Single substitutions in a nanobody designed against Csm2

The target was Csm2, a CRISPR system Cms protein from Desulfovibrionaceae, possibly represented here by just one domain.

Target sequence: MIRYYTDKGTIDPELVDGQALKVARQLVVRYNDRIDQRNSIKSSQLRKFYGDVKSLELTWSNQQKSDAAFLGILPQIKMLKAKVAYAKGRGVVTHYFAQWIGDNVDQISKPDDFKAFLLHFEAVVGFCYGEGLKD

Starting nanobody: QVQLQESGGGLVQAGGSLRLSCKASGIIVSENIMTWYRQAPGKERELVALIISERTIYTVDSVKGRFTISRDNVQNTVYLEMNNLKPEDTAVYYCNADSWELGEDYWGQGTQVTVSS

The starting design lay against helical parts of Csm2. Its CDR2 gathered around target E122, with I52 packing on that residue and V125, S53 and T56 donating hydrogen bonds, and R55 forming a salt bridge. Further along, binder Y58 touched target G130 and hydrogen-bonded to its backbone, while binder I33, L47 and L50 packed on target Y129. In CDR3, D98 bridged target R47 and Y129, and W100 rested on target R47, Y50 and G51. Numbering runs sequentially along each chain and follows no antibody scheme.

Every structure and outcome here was computed, with nothing measured in a laboratory. Each variant was compared with the template, the best design up to that point.

Variant 1. I52->T, in CDR2, had a positive predicted effect. Isoleucine had packed on target E122 and V125, whereas the smaller threonine touched only E122, and the pose shifted. Binder I33 gained contact with E122 and V125, and binder L50 moved from target Y129 to G126. Binder R55 lost both its salt bridge and its packing on target L119. A small polar side chain may suit the neighboring carboxylate better than a hydrocarbon, though the benefit could also have come from the new seating. This variant became the template.

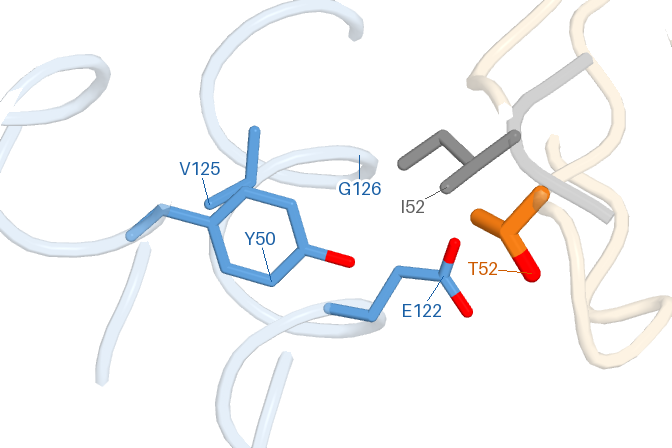
I52->T near target E122, V125 and G126, with the old side chain in gray, the new one in orange and target residues in blue. These views use one predicted model apiece and draw its polar contacts as dashes; the discussion ignores those that don't recur across predictions.

Variant 2. Y58->K, also in CDR2, ranked far lower. In the template, the tyrosine packed on target F127 and G130 and hydrogen-bonded to the G130 backbone. With lysine, the nanobody could not be placed reliably. A flexible, charged side chain was probably a poor cover for this nonpolar patch.

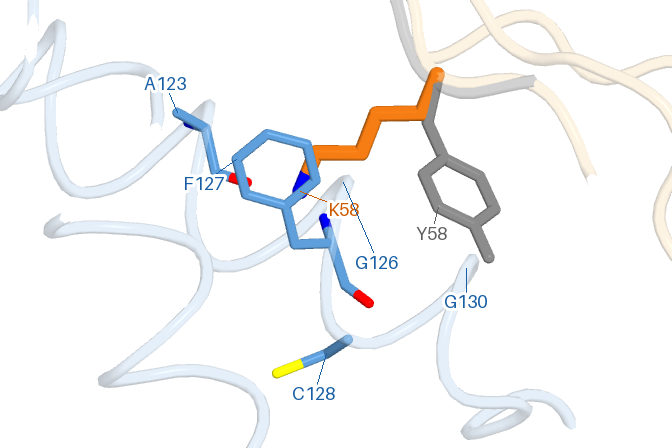
Y58->K near target G126, F127 and G130, overlaid on the template's pose.

Variant 3. L50->I came out far behind in the prediction. This CDR2 leucine had packed on target G126, and the variant yielded no dependable binding pose. Glycine leaves a helix backbone exposed to close approach, so moving the side chain's branch point may have spoiled a snug fit even though size and hydrophobicity were conserved.

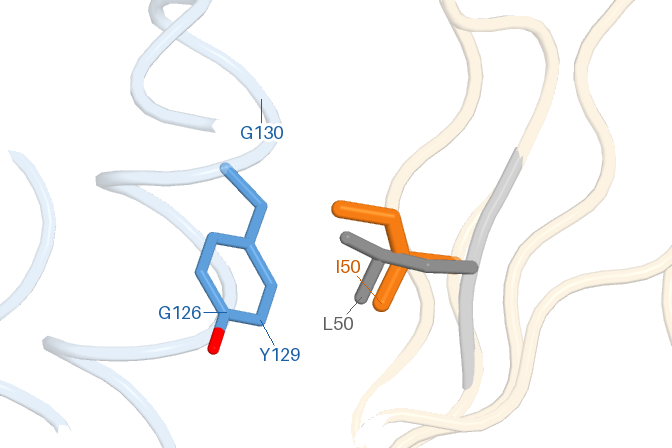
L50->I beside target G126, Y129 and G130, overlaid on the template's pose.

Variant 4. For Y58->S, the predicted effect was strongly negative, and the docking became uncertain. Serine retains a hydroxyl but holds it close to the main chain, and it offers almost no nonpolar surface to replace the ring on target F127 and G130.

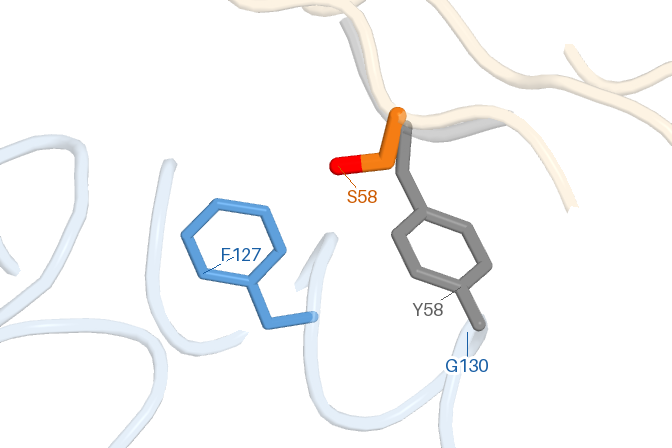
Y58->S with target F127 and G130, superimposed on the template's pose.

Variant 5. I57->A, in CDR2, ranked lower. The isoleucine had only grazed target F127, and alanine made no consistent contact with the target. So light a touch hardly explains the loss. The larger residue may have helped support its own loop.

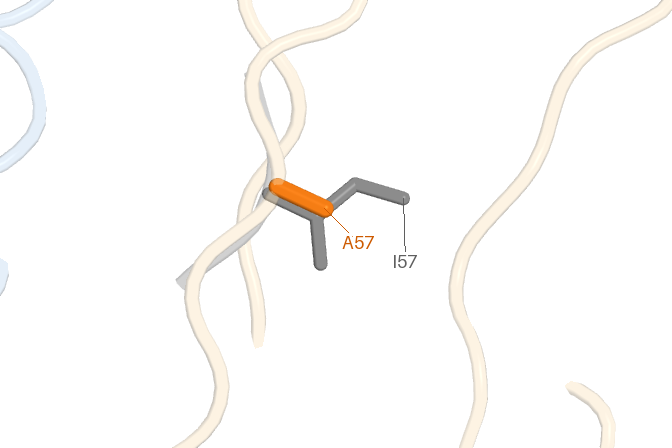
I57->A, with no target residue near enough to be drawn.

Variant 6. Y58->T fell far behind the template in the prediction, with no reliable placement on the target. Threonine has one more methyl group than serine, but it was presumably still too small and polar to take over the tyrosine's packing on target F127 and G130.

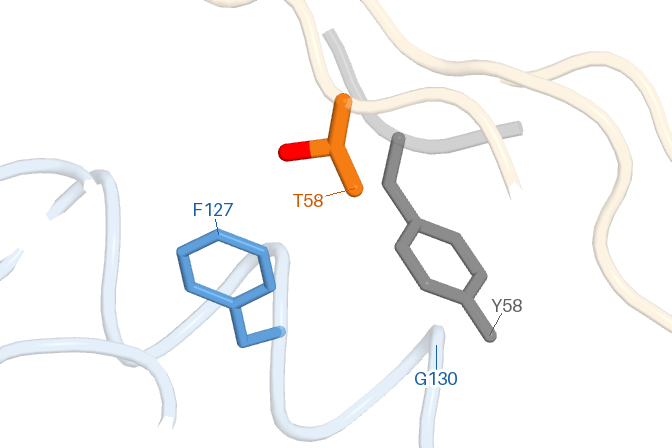
Y58->T next to target F127 and G130.

Variant 7. I33->L, in CDR1, had a strongly negative predicted effect. The isoleucine had touched target E122, V125 and Y129, spanning about two helical turns, and its isomer left the pose unresolved. As at binder position 50, shape appeared to matter as well as hydrophobicity.

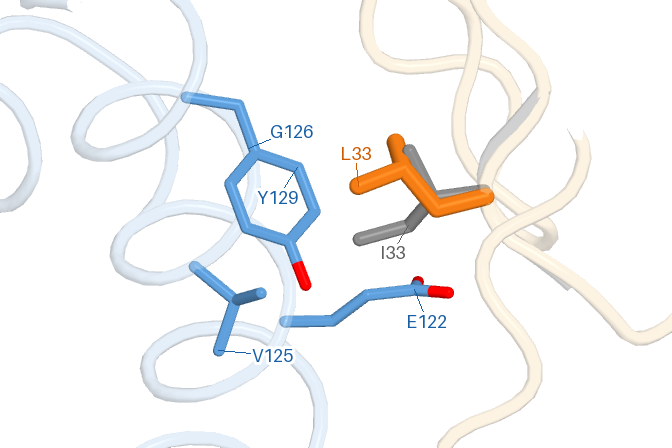
I33->L facing target E122, V125 and Y129, overlaid on the template's pose.

Variant 8. D105->N, in CDR3, came out behind in the prediction. Aspartate had formed salt bridges with target R47 and K134, while the neutral asparagine hydrogen-bonded to target D135 instead. Binder N96 also lost its hydrogen bond to K134. A salt bridge appeared between binder E44 and K134, along with a hydrogen bond from the binder's G103 backbone to R47, but these apparently did not make up for removing a negative charge between two basic residues.

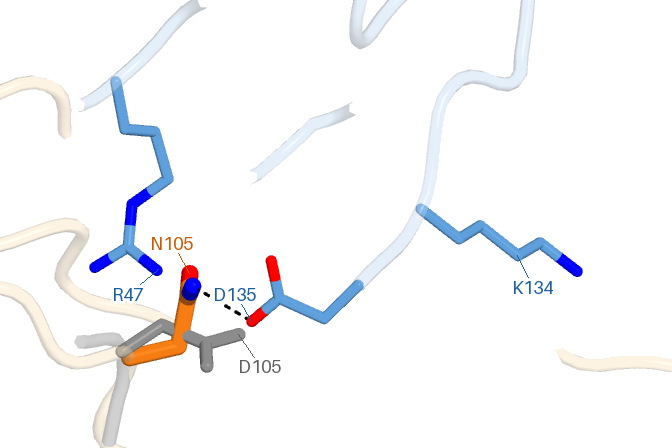
D105->N among target R47, K134 and D135.

Variant 9. Y58->A ranked far below the template and gave no trustworthy pose. Alanine is nonpolar, but a lone methyl group probably left target F127 and G130 uncovered, suggesting that the position needed bulk too.

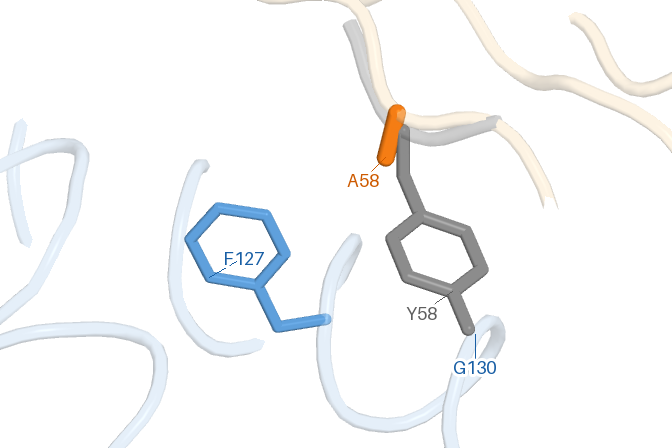
Y58->A with target F127 and G130, set on the template's pose.

Variant 10. With T56->E, in CDR2, the predicted effect was sharply negative. The template's threonine packed on target F127, and with glutamate the arrangement of the complex was uncertain. A carboxylate would be costly to bury against that ring and might also have been repelled by nearby target E122.

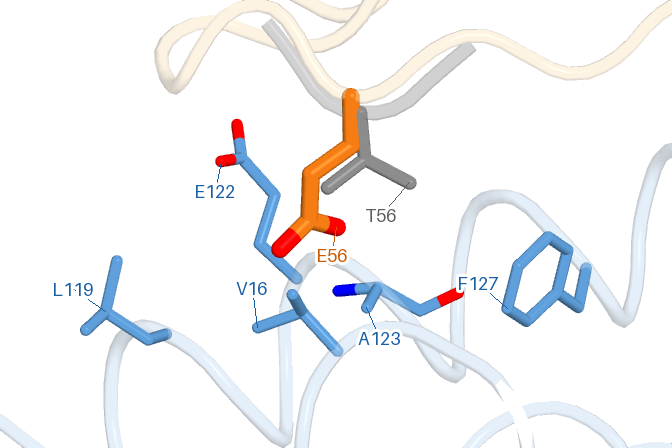
T56->E near target L119, E122 and F127, overlaid on the template's pose.

Variant 11. I33->M ranked far lower, and the nanobody had no well-defined position on the target. Methionine is hydrophobic but long and flexible. Together with the leucine result, this suggested that the compact, beta-branched isoleucine was a particular fit for target E122, V125 and Y129.

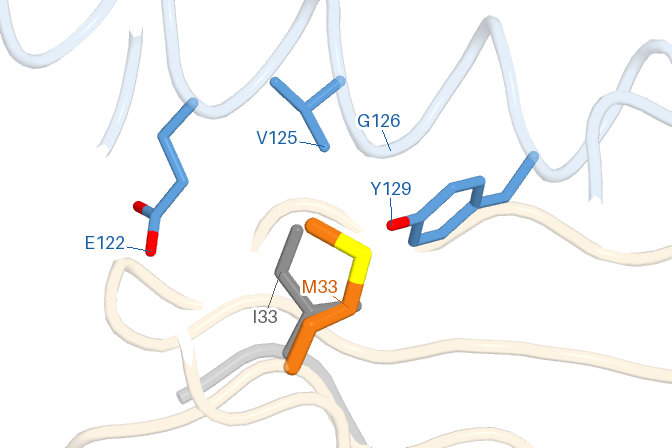
I33->M opposite target E122, V125 and Y129.

Variant 12. W100->R, in CDR3, came out far behind in the prediction. Tryptophan had packed on target Y50 and K54, while arginine gave no convincing pose. The substitution removed a broad aromatic surface and put a positive charge near target R47 and K54, and either change could have been responsible.

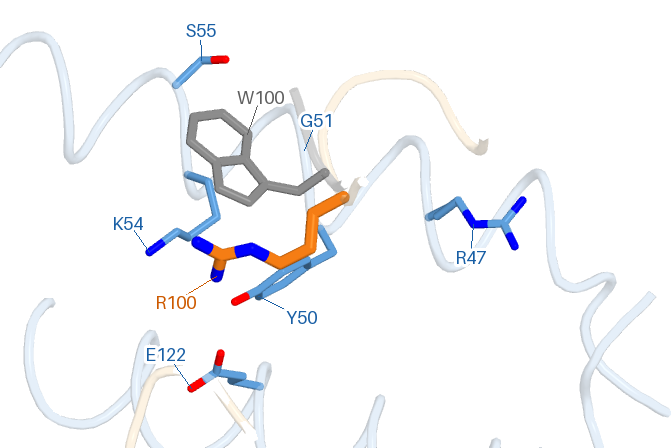
W100->R near target R47, Y50, G51 and K54, superimposed on the template's pose.

Variant 13. E104->R, in CDR3, had a large negative predicted effect and left the binding mode in doubt. The glutamate had only brushed target R47, so lost contacts explain little. Charge acts at a distance, however, and reversing it beside an arginine may have turned attraction into repulsion.

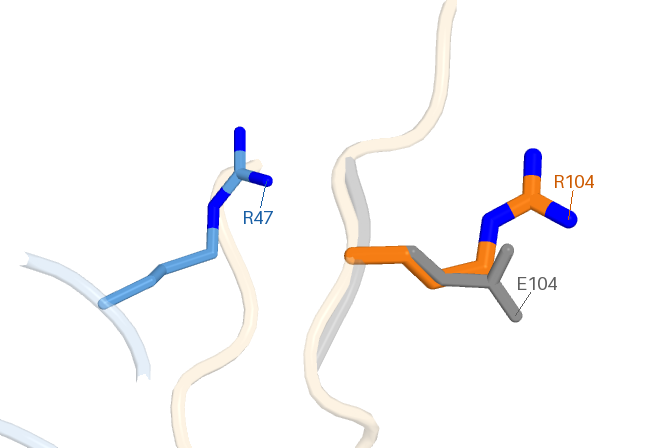
E104->R beside target R47, overlaid on the template's pose.

Variant 14. G103->Y, in CDR3, came out ahead in the prediction. Glycine had made only marginal contact with target R47. Tyrosine packed on target R47, K48 and G51 and hydrogen-bonded to D52, and binder W100 gained contact with G51. The ring seemed to fill unused space along the helix while its hydroxyl found an acidic partner. The new template carried I52->T + G103->Y.

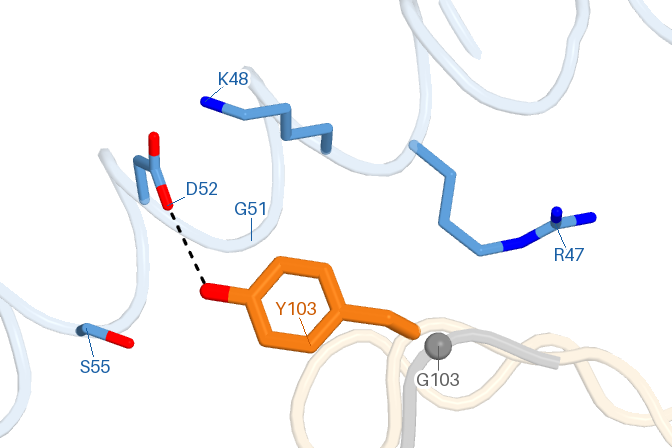
G103->Y against target R47, K48, G51 and D52.

Variant 15. Y58->I ranked higher. In this template, the tyrosine packed on target F127 and G130 but no longer showed its backbone hydrogen bond. Isoleucine packed on target G126 and F127. Unlike lysine, serine, threonine and alanine, it is both bulky and wholly nonpolar, which suggests that hydrophobic packing mattered more here than a ring or hydroxyl. Those four were tested before G103->Y was added, so the comparison was imperfect. Y58->I was carried into the template.

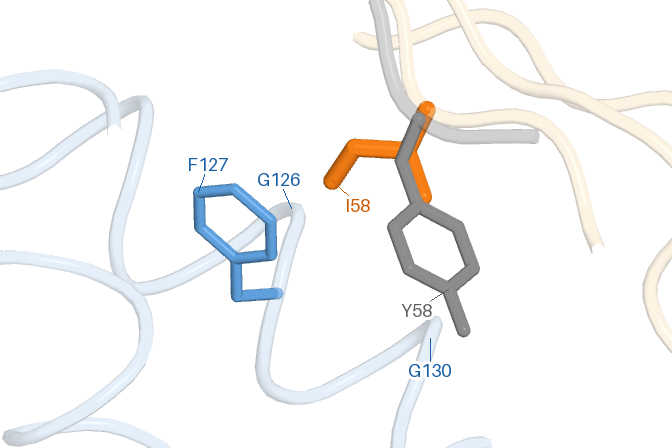
Y58->I with target G126, F127 and G130.

Variant 16. N96->Q, in CDR3, had a strongly negative predicted effect. Asparagine had hydrogen-bonded to target K134, whereas glutamine, one methylene longer, held no lasting contact. K134 also lost its packing with binder Y37 and its salt bridges with binder D98 and D105, and D105 ended up close to the like-charged target D135. The shorter amide probably helped hold this loop lysine where its other partners could reach it.

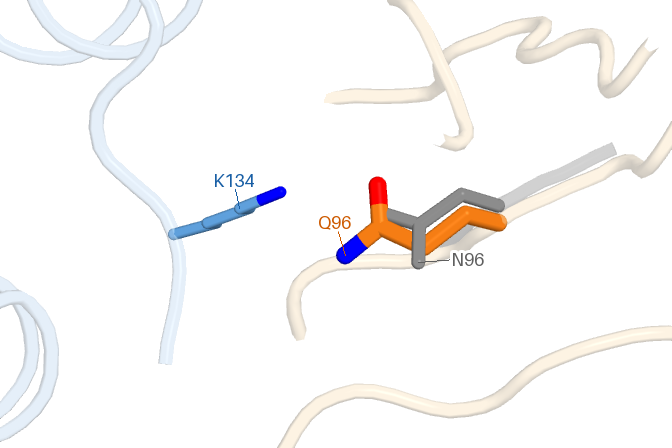
N96->Q near target K134.

The best design overall carried I52->T + Y58->I + G103->Y. It ranked far above the starting design, and its interface was predicted with confidence.

Final nanobody: QVQLQESGGGLVQAGGSLRLSCKASGIIVSENIMTWYRQAPGKERELVALITSERTIITVDSVKGRFTISRDNVQNTVYLEMNNLKPEDTAVYYCNADSWELYEDYWGQGTQVTVSS

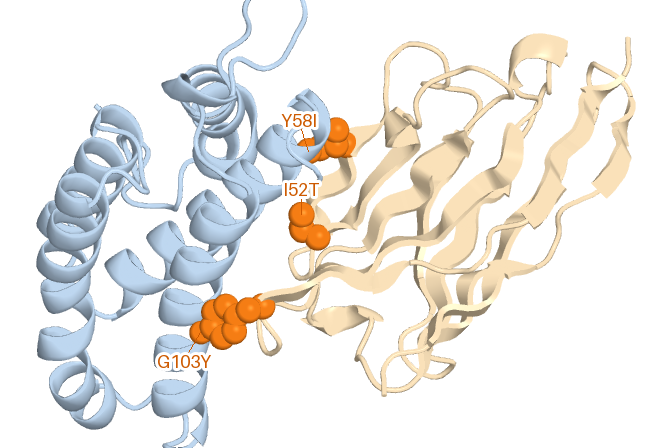
The final complex, with the target in pale blue, the nanobody in pale orange and the side chains that differ from the start as orange spheres.

On the target helix running from E122 to G130, the predictions favored closely fitted hydrophobic side chains: binder I33 against V125 and Y129, L50 over G126 and Y129, and a bulky nonpolar residue at binder position 58, best of all isoleucine, on G126 and F127. At target E122 they favored a small hydrogen-bonding residue, binder T52, which worked alongside S53 and the backbone of E54 in the final model.

On the helix bearing target R47, they favored aromatics, with binder W100 covering Y50, G51, K54 and L58, and binder Y103 packing on K48 and G51 and bonding to D52. The target's basic R47 and K134 were best met by acidic binder residues D98 and D105, with the short amide of N96 also holding K134.

The predictions disfavored positive charge at binder positions 100 and 104, neutralizing D105, an acid at 56, trimming I57 to alanine, and small or charged residues at 58. They also argued against treating similar side chains as interchangeable, since conservative substitutions at binder positions 33, 50 and 96 all ranked far lower.